Fitting a Minibinder to a Ferredoxin Domain

An isoleucine, greasy among charged neighbours, marks a glutamate-rich helical surface on the target, a (2Fe-2S) ferredoxin domain-containing protein from a Chloroflexota bacterium. Every structure and outcome here comes from computer prediction, not from the bench.

Target sequence: MAKKTKTPKIKSHHRQLFVCMDGDCASSSKAKATRKALKRGLQAARKEEGIDHALCTGMECIGVCKGGPLVVVWPDGVWYHHVDEDVAERIVEEHIIGGEPVEDYIFYRIEGAQYLPEVDEDENA

Starting binder, 87 residues: SERYREEFRRAFEEYYRRYRKEYGSNPDYQAFYREGREAIRRARSAEELFKRLAELARYYRRKDEEAQEYAYIMAIRMARVYRELRR

Predicted starting complex, target first:
Amino acid sequence: MAKKTKTPKIKSHHRQLFVCMDGDCASSSKAKATRKALKRGLQAARKEEGIDHALCTGMECIGVCKGGPLVVVWPDGVWYHHVDEDVAERIVEEHIIGGEPVEDYIFYRIEGAQYLPEVDEDENA
Amino acid sequence: SERYREEFRRAFEEYYRRYRKEYGSNPDYQAFYREGREAIRRARSAEELFKRLAELARYYRRKDEEAQEYAYIMAIRMARVYRELRR
Repeated sequence: MAKKTKTPKIKSHHRQLFVCMDGDCASSSKAKATRKALKRGLQAARKEEGIDHALCTGMECIGVCKGGPLVVVWPDGVWYHHVDEDVAERIVEEHIIGGEPVEDYIFYRIEGAQYLPEVDEDENA
Repeated sequence: SERYREEFRRAFEEYYRRYRKEYGSNPDYQAFYREGREAIRRARSAEELFKRLAELARYYRRKDEEAQEYAYIMAIRMARVYRELRR
């Protein structure tokens, strides 16, 4: 009988940011720079607030081959185009922390995506 | 309506003091502080003020590597203030 007693651990977070790494939409170096900028902003928020707002994950092509770097915000269902480092910082600051999506860079919203989880009050300290 | 200005001012000034020992002699740090104070004084809404401070912080992050600490973290703090005001 196989022994299976350990569950992986992950820090609490409220969102996940997916960065398209392998499409024709942008160079690998641009996608890497975008991912790094997103992670830097999230780490800064962790350092300042003690809150893990989002997990930032590189992913394979999402089926859109133009307008990269592309970033998808789950569970909000918001898809961003042309996310260079500046736009990445805006997404973290305005959308993830401030609660207002960066409207000018949205190209798709998943229909019916209405869930926006509340931040835990204990995490406000 | 003046509540947002006081909340932003309080956080901004606290934050300036936090980093003054480390970055107080840096001209870009001093310019960021002056321009941020002016933005707080001139703003006509919480949204306008938040977006202006965020834009200012992004400008200095591109100009000065040390601003990854003093400006970026301040932008994060300002975003938190803005979210709390909207509750």

The binder's fourth helix covers that isoleucine, the target's I97, along with A44 and A45, while its third helix faces the target's E89, E93 and E94. Each trial makes substitutions in the template, the best binder so far.

Would K to H at position 51, with Y to R at position 72, be expected to raise or lower binding?

Prediction: Lower it, most likely. In the template, K51 forms a salt bridge with the target's E94, and Y72 rests on the target's R40, G41 and A44. The variant cannot be placed reliably, so neither substitution can be singled out.

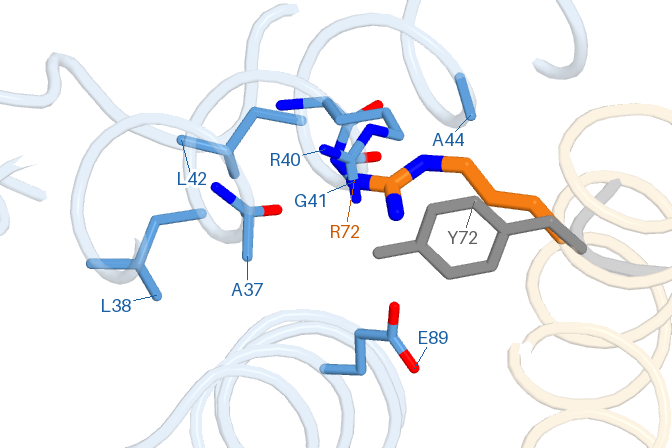
Y to R at position 72, overlaid on the template's pose near target R40, G41 and A44, with the old side chain gray, the new orange and target residues blue. Only one of the repeated predictions is pictured each time, with dashes for its possible hydrogen bonds; the text goes by what most predictions agree on, which may be fewer bonds.

Would Q to W at position 68, with R to H at position 87, make a stronger or weaker candidate?

Prediction: Weaker, it seems. Binder Q68 only grazes the target's R40, and R87, in a loop, has no lasting partner. The variant's position is uncertain, and these sparse contacts do not explain the loss.

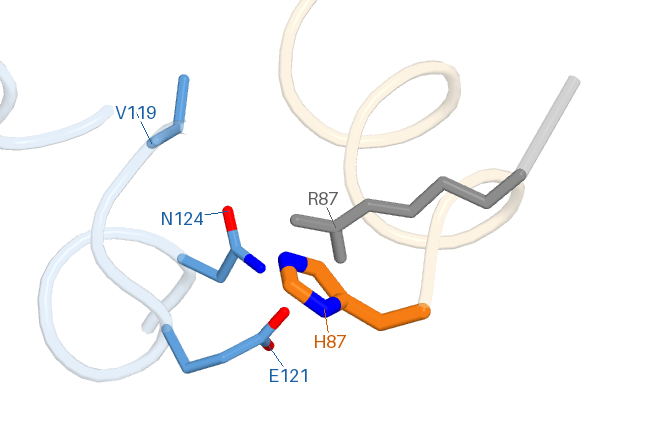
R to H at position 87, overlaid on the template's pose near target V119, E121 and N124.

How does E to R at position 47 alter the way the binder recognises the target?

Prediction: Recognition improves. On the third helix, E47 puts a negative charge beside the target's E100, whereas arginine lies against it and forms a salt bridge. Turning repulsion into attraction probably explains the gain, and R47 enters the template.

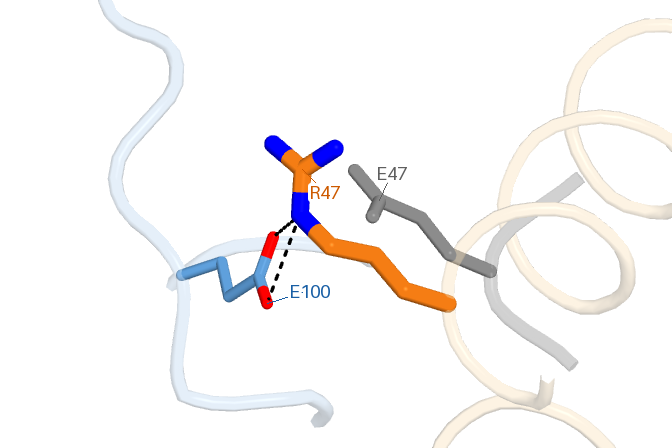
E to R at position 47, beside target E100.

Should R to N at position 58, with A to Q at position 75, raise or lower binding?

Prediction: Lower it sharply, most likely. Binder R58 pairs with the target's E93, despite sitting near the target's positive R90, and A75 brushes the same glutamate. Asparagine gives up charge and reach while glutamine adds bulk. No dependable pose emerges, and either could be responsible.

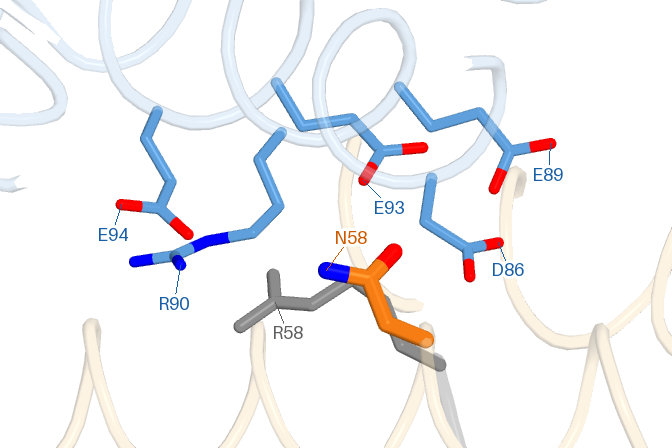
R to N at position 58, near target R90 and E93.

Is the variant with Q to E at position 68 a stronger or weaker candidate?

Prediction: Neither; it seems equivalent. A hydrogen bond from this fourth-helix position to the target's R40 becomes a salt bridge, perhaps just trading one polar contact for another. The template keeps Q68.

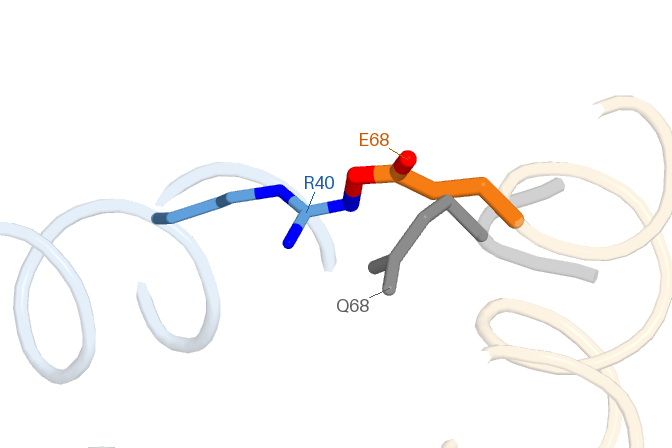
Q to E at position 68, beside target R40.

What do R to I at position 61 and A to L at position 75 do to recognition?

Prediction: Recognition worsens greatly. Binder R61 bridges the target's E89 and E93, which isoleucine cannot do, and leucine puts a larger, greasy group where A75 skims that E93. Both are plausible causes, but the model finds no settled arrangement to inspect.

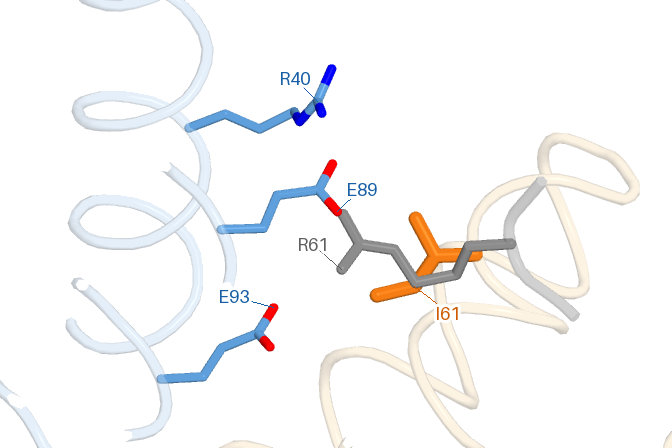
R to I at position 61, near target R40, E89 and E93.

Would K to H at position 51, with R to Q at position 87, raise or lower binding?

Prediction: Raise it, most likely. Binder H51 gives up lysine's salt bridge to the target's E94, but leans on that residue and hydrogen-bonds to the target's E100. Position 87 has no regular contact before or after. Credit cannot be divided, though the result casts suspicion on R72 in the first trial. Both substitutions join the template.

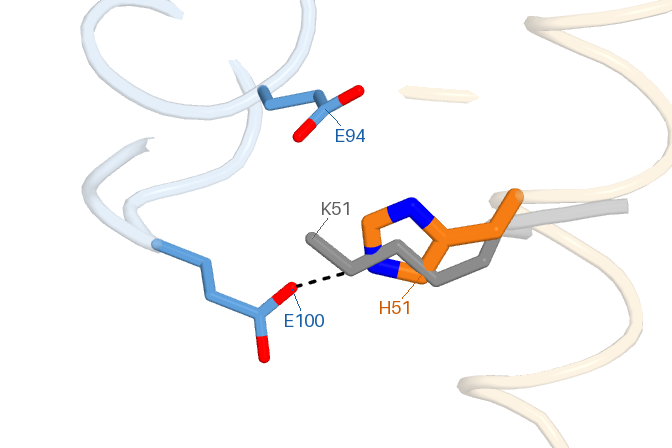
K to H at position 51, near target E94 and E100.

Does A to G at position 79 give a stronger or weaker candidate?

Prediction: Weaker, it seems. The methyl group of binder A79 sits against the target's I97, whereas glycine only skims the target's E93, I97 and G98. The change probably costs hydrophobic contact and may loosen the fourth helix.

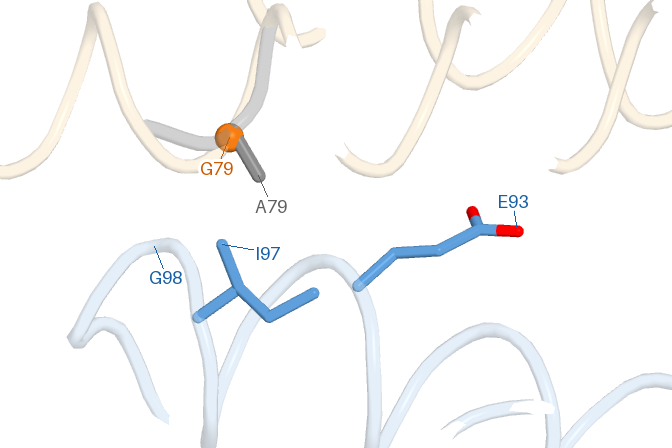
A to G at position 79, facing target E93, I97 and G98.

How do Y to M at position 15 and A to R at position 54 affect recognition?

Prediction: Recognition improves greatly. On the first helix, M15 reaches the target's E48, where tyrosine had no stable contact. On the third, A54 hardly meets the target's E93, but R54 forms salt bridges with both E93 and E94, despite the target's nearby R90. Binder R58 meanwhile lets go of E93. The double bridge is an appealing explanation, though it is not tested alone. Both substitutions are kept.

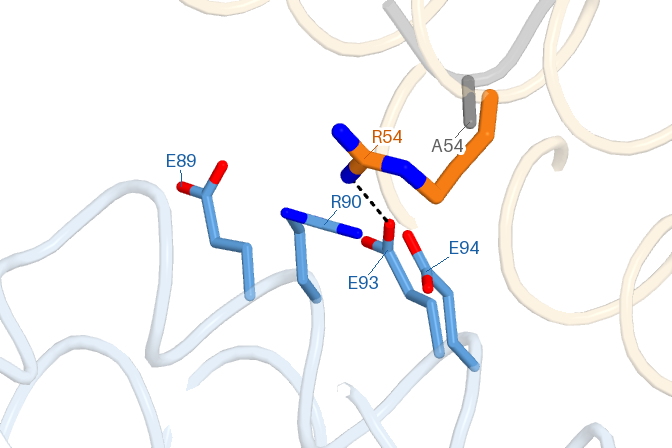
A to R at position 54, among target R90, E93 and E94.

Are R to L at position 37 and Y to W at position 82 expected to raise or lower binding?

Prediction: Raise it, most likely. Position 37, on the second helix, stays clear of the interface. Binder W82 still lies against the target's E100, but the hydrogen bonds that Y82 and H51 made to it disappear. Binder R80 gains contact with the target's I97. These shifts do not clearly explain the gain. Both substitutions carry forward.

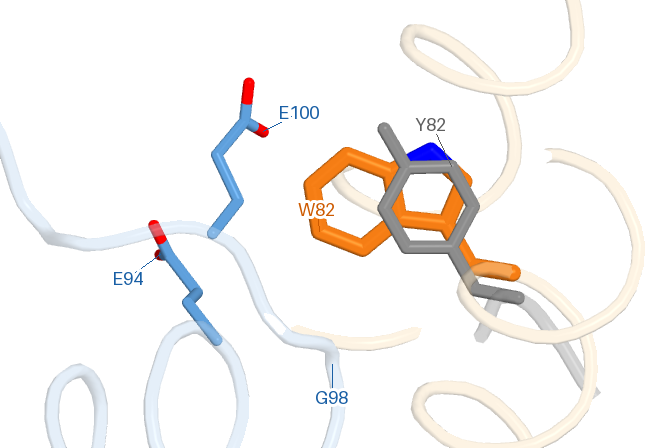
Y to W at position 82, near target E94, G98 and E100.

Would R to E at position 18, with R to K at position 83, give a stronger or weaker candidate?

Prediction: Weaker, it seems. Reversing the charge at binder position 18 removes a salt bridge with the target's E48. Binder R83 hydrogen-bonds to the backbone of the target's I96 and I97 and pairs with its E121, while K83 only touches its G98. Lysine keeps the charge but lacks arginine's broad, hydrogen-bonding tip. Either loss could matter.

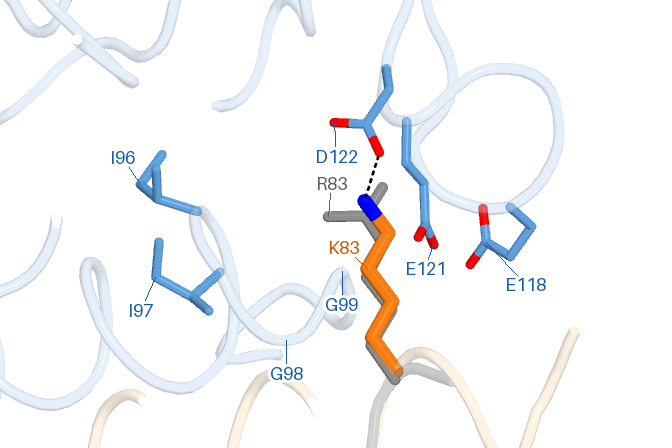
R to K at position 83, near target I96, I97, G98 and E121.

How does recognition respond to F to W at position 50 and R to M at position 61?

Prediction: It worsens greatly. Binder F50 rests on the target's E94, which the larger tryptophan scarcely reaches. M61 still touches the target's E89 but forms neither of arginine's bridges to E89 and E93. Both trials that remove R61 fare badly, suggesting its charge matters, although each includes a second substitution.

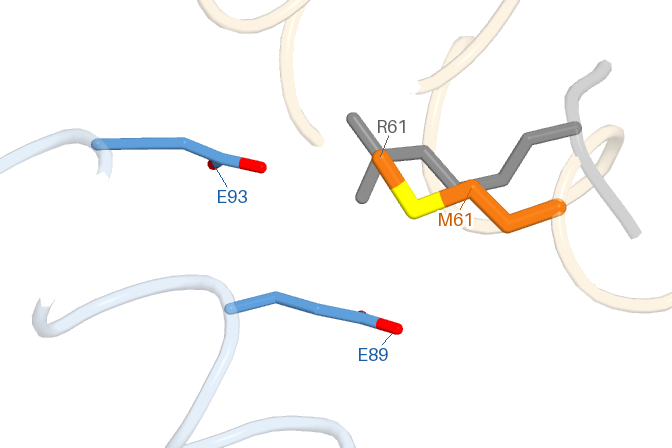
R to M at position 61, beside target E89 and E93.

Should Q to E at position 68, with E to D at position 69, raise or lower binding?

Prediction: Neither; it would likely leave binding unchanged. Both new acids pair with the target's R40, but the bridge from binder E69 to the target's K47 goes. Gains and losses may cancel, and the template stands.

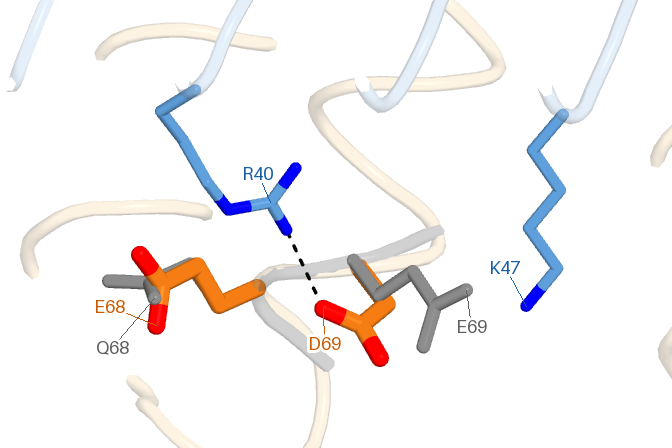
Q to E at position 68 and E to D at position 69, near target R40 and K47.

Do E to S at position 69 and A to M at position 79 make a stronger or weaker candidate?

Prediction: Much weaker, it seems. Serine cannot keep the salt bridge to the target's K47, and methionine needs more room where binder A79 meets the target's E93 and I97. Since the previous trial sheds that bridge without harm, crowding is the likelier cause, but the variant has no trustworthy pose to confirm it.

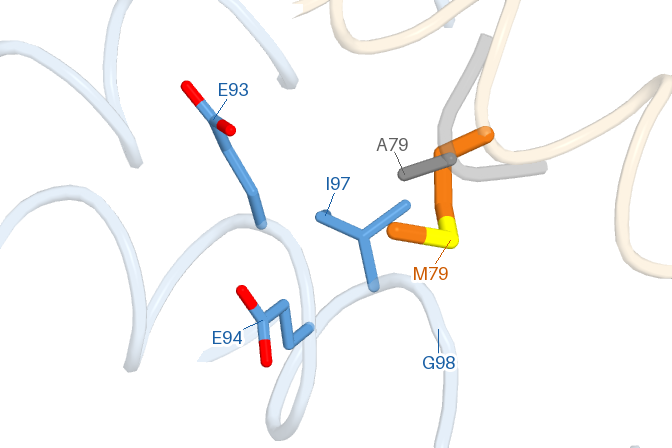
A to M at position 79, facing target E93, E94 and I97.

How do R to V at position 77 and R to Q at position 86 change recognition?

Prediction: Recognition worsens greatly. Binder R77 lies along the target's E48, which valine only grazes, and neighbouring I76 loses contact with the target's E48 and E49. Q86 preserves arginine's hydrogen bond to the target's G98 backbone. Removing two positive charges near an acidic surface may also hurt.

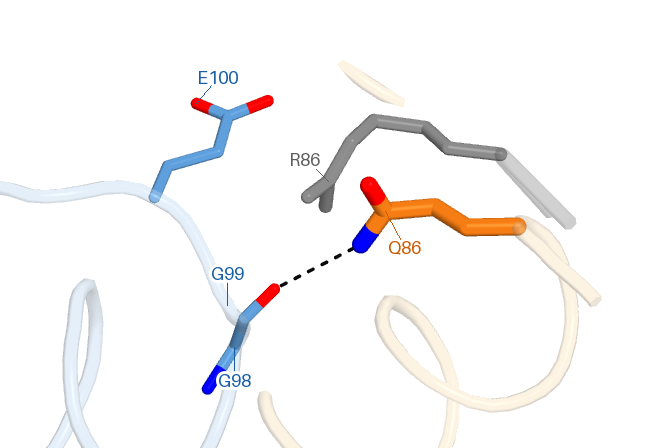
R to Q at position 86, near target G98, G99 and E100.

Would Y to R at position 72, with A to G at position 79, raise or lower binding?

Prediction: Lower it sharply, most likely. Binder Y72 touches the target's R40 and hydrogen-bonds to its E89. Arginine loses that bond and sets a positive charge against R40. Glycine again weakens contact with the target's I97. It was unfavorable alone, and charge repulsion plausibly adds to the damage.

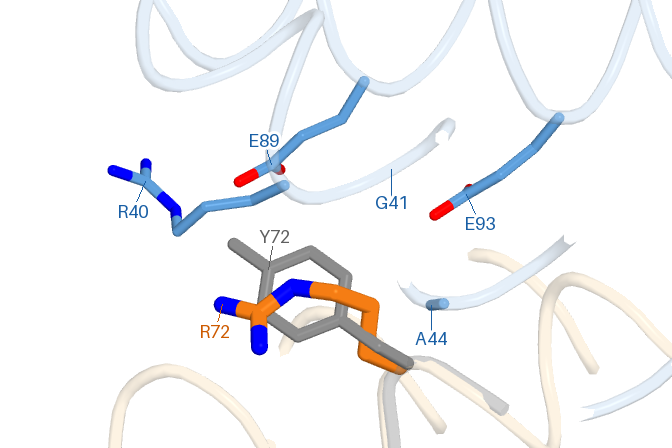
Y to R at position 72, near target R40, A44 and E89.

Is the variant with A to Q at position 75 a stronger or weaker candidate?

Prediction: Much weaker, it seems. Glutamine keeps alanine's contact with the target's E93 and adds a hydrogen bond, but binder R61 loses its bridge to E93, and R62 its bridge to the target's E89. Extra bulk here probably disrupts those pairings, which could also account for both earlier losses involving position 75.

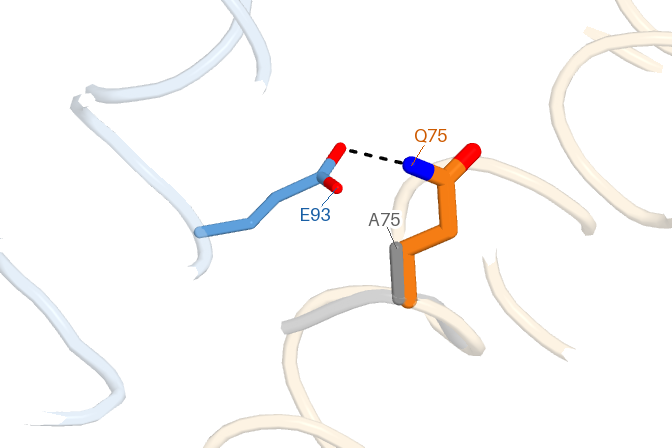
A to Q at position 75, beside target E93.

The best design carries M15, L37, R47, H51, R54, W82 and Q87. It is predicted to bind far better than the start, and its interface is modelled with confidence.

Final sequence: SERYREEFRRAFEEMYRRYRKEYGSNPDYQAFYREGLEAIRRARSARELFHRLRELARYYRRKDEEAQEYAYIMAIRMARVWRELRQ

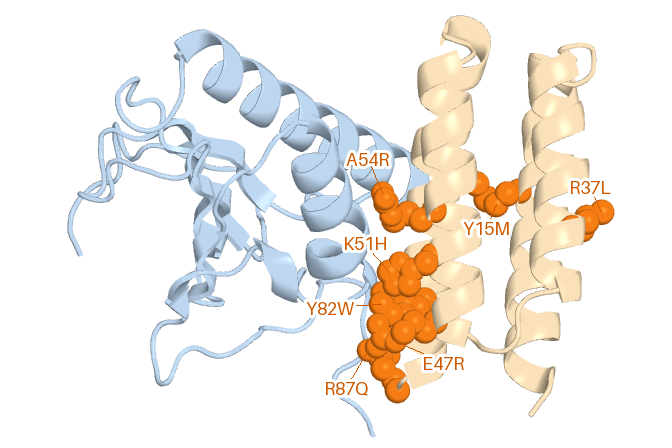
The final complex, with the target pale blue, the binder pale orange and side chains that differ from the start as orange spheres.

The predictions favor a binder that meets this target's acids with long, positive side chains: R47 for the target's E100, R54 and R61 for its E89, E93 and E94, and R18 and R77 near its E48. Binder R83 suits the backbone around the target's I97. Only R47 is tested alone, so the other assignments are less certain.

They also favor a close-fitting fourth helix, with hydrophobic I76 over the target's A44, A45 and I97, tyrosine at position 72 and alanine at 75 and 79. Binder positions 68 and 69 tolerate the acidic substitutions tried. The things to avoid are an acid facing the target's E100, arginine at 72 beside its R40, glycine at 79, and added bulk at 75 or, probably, 79.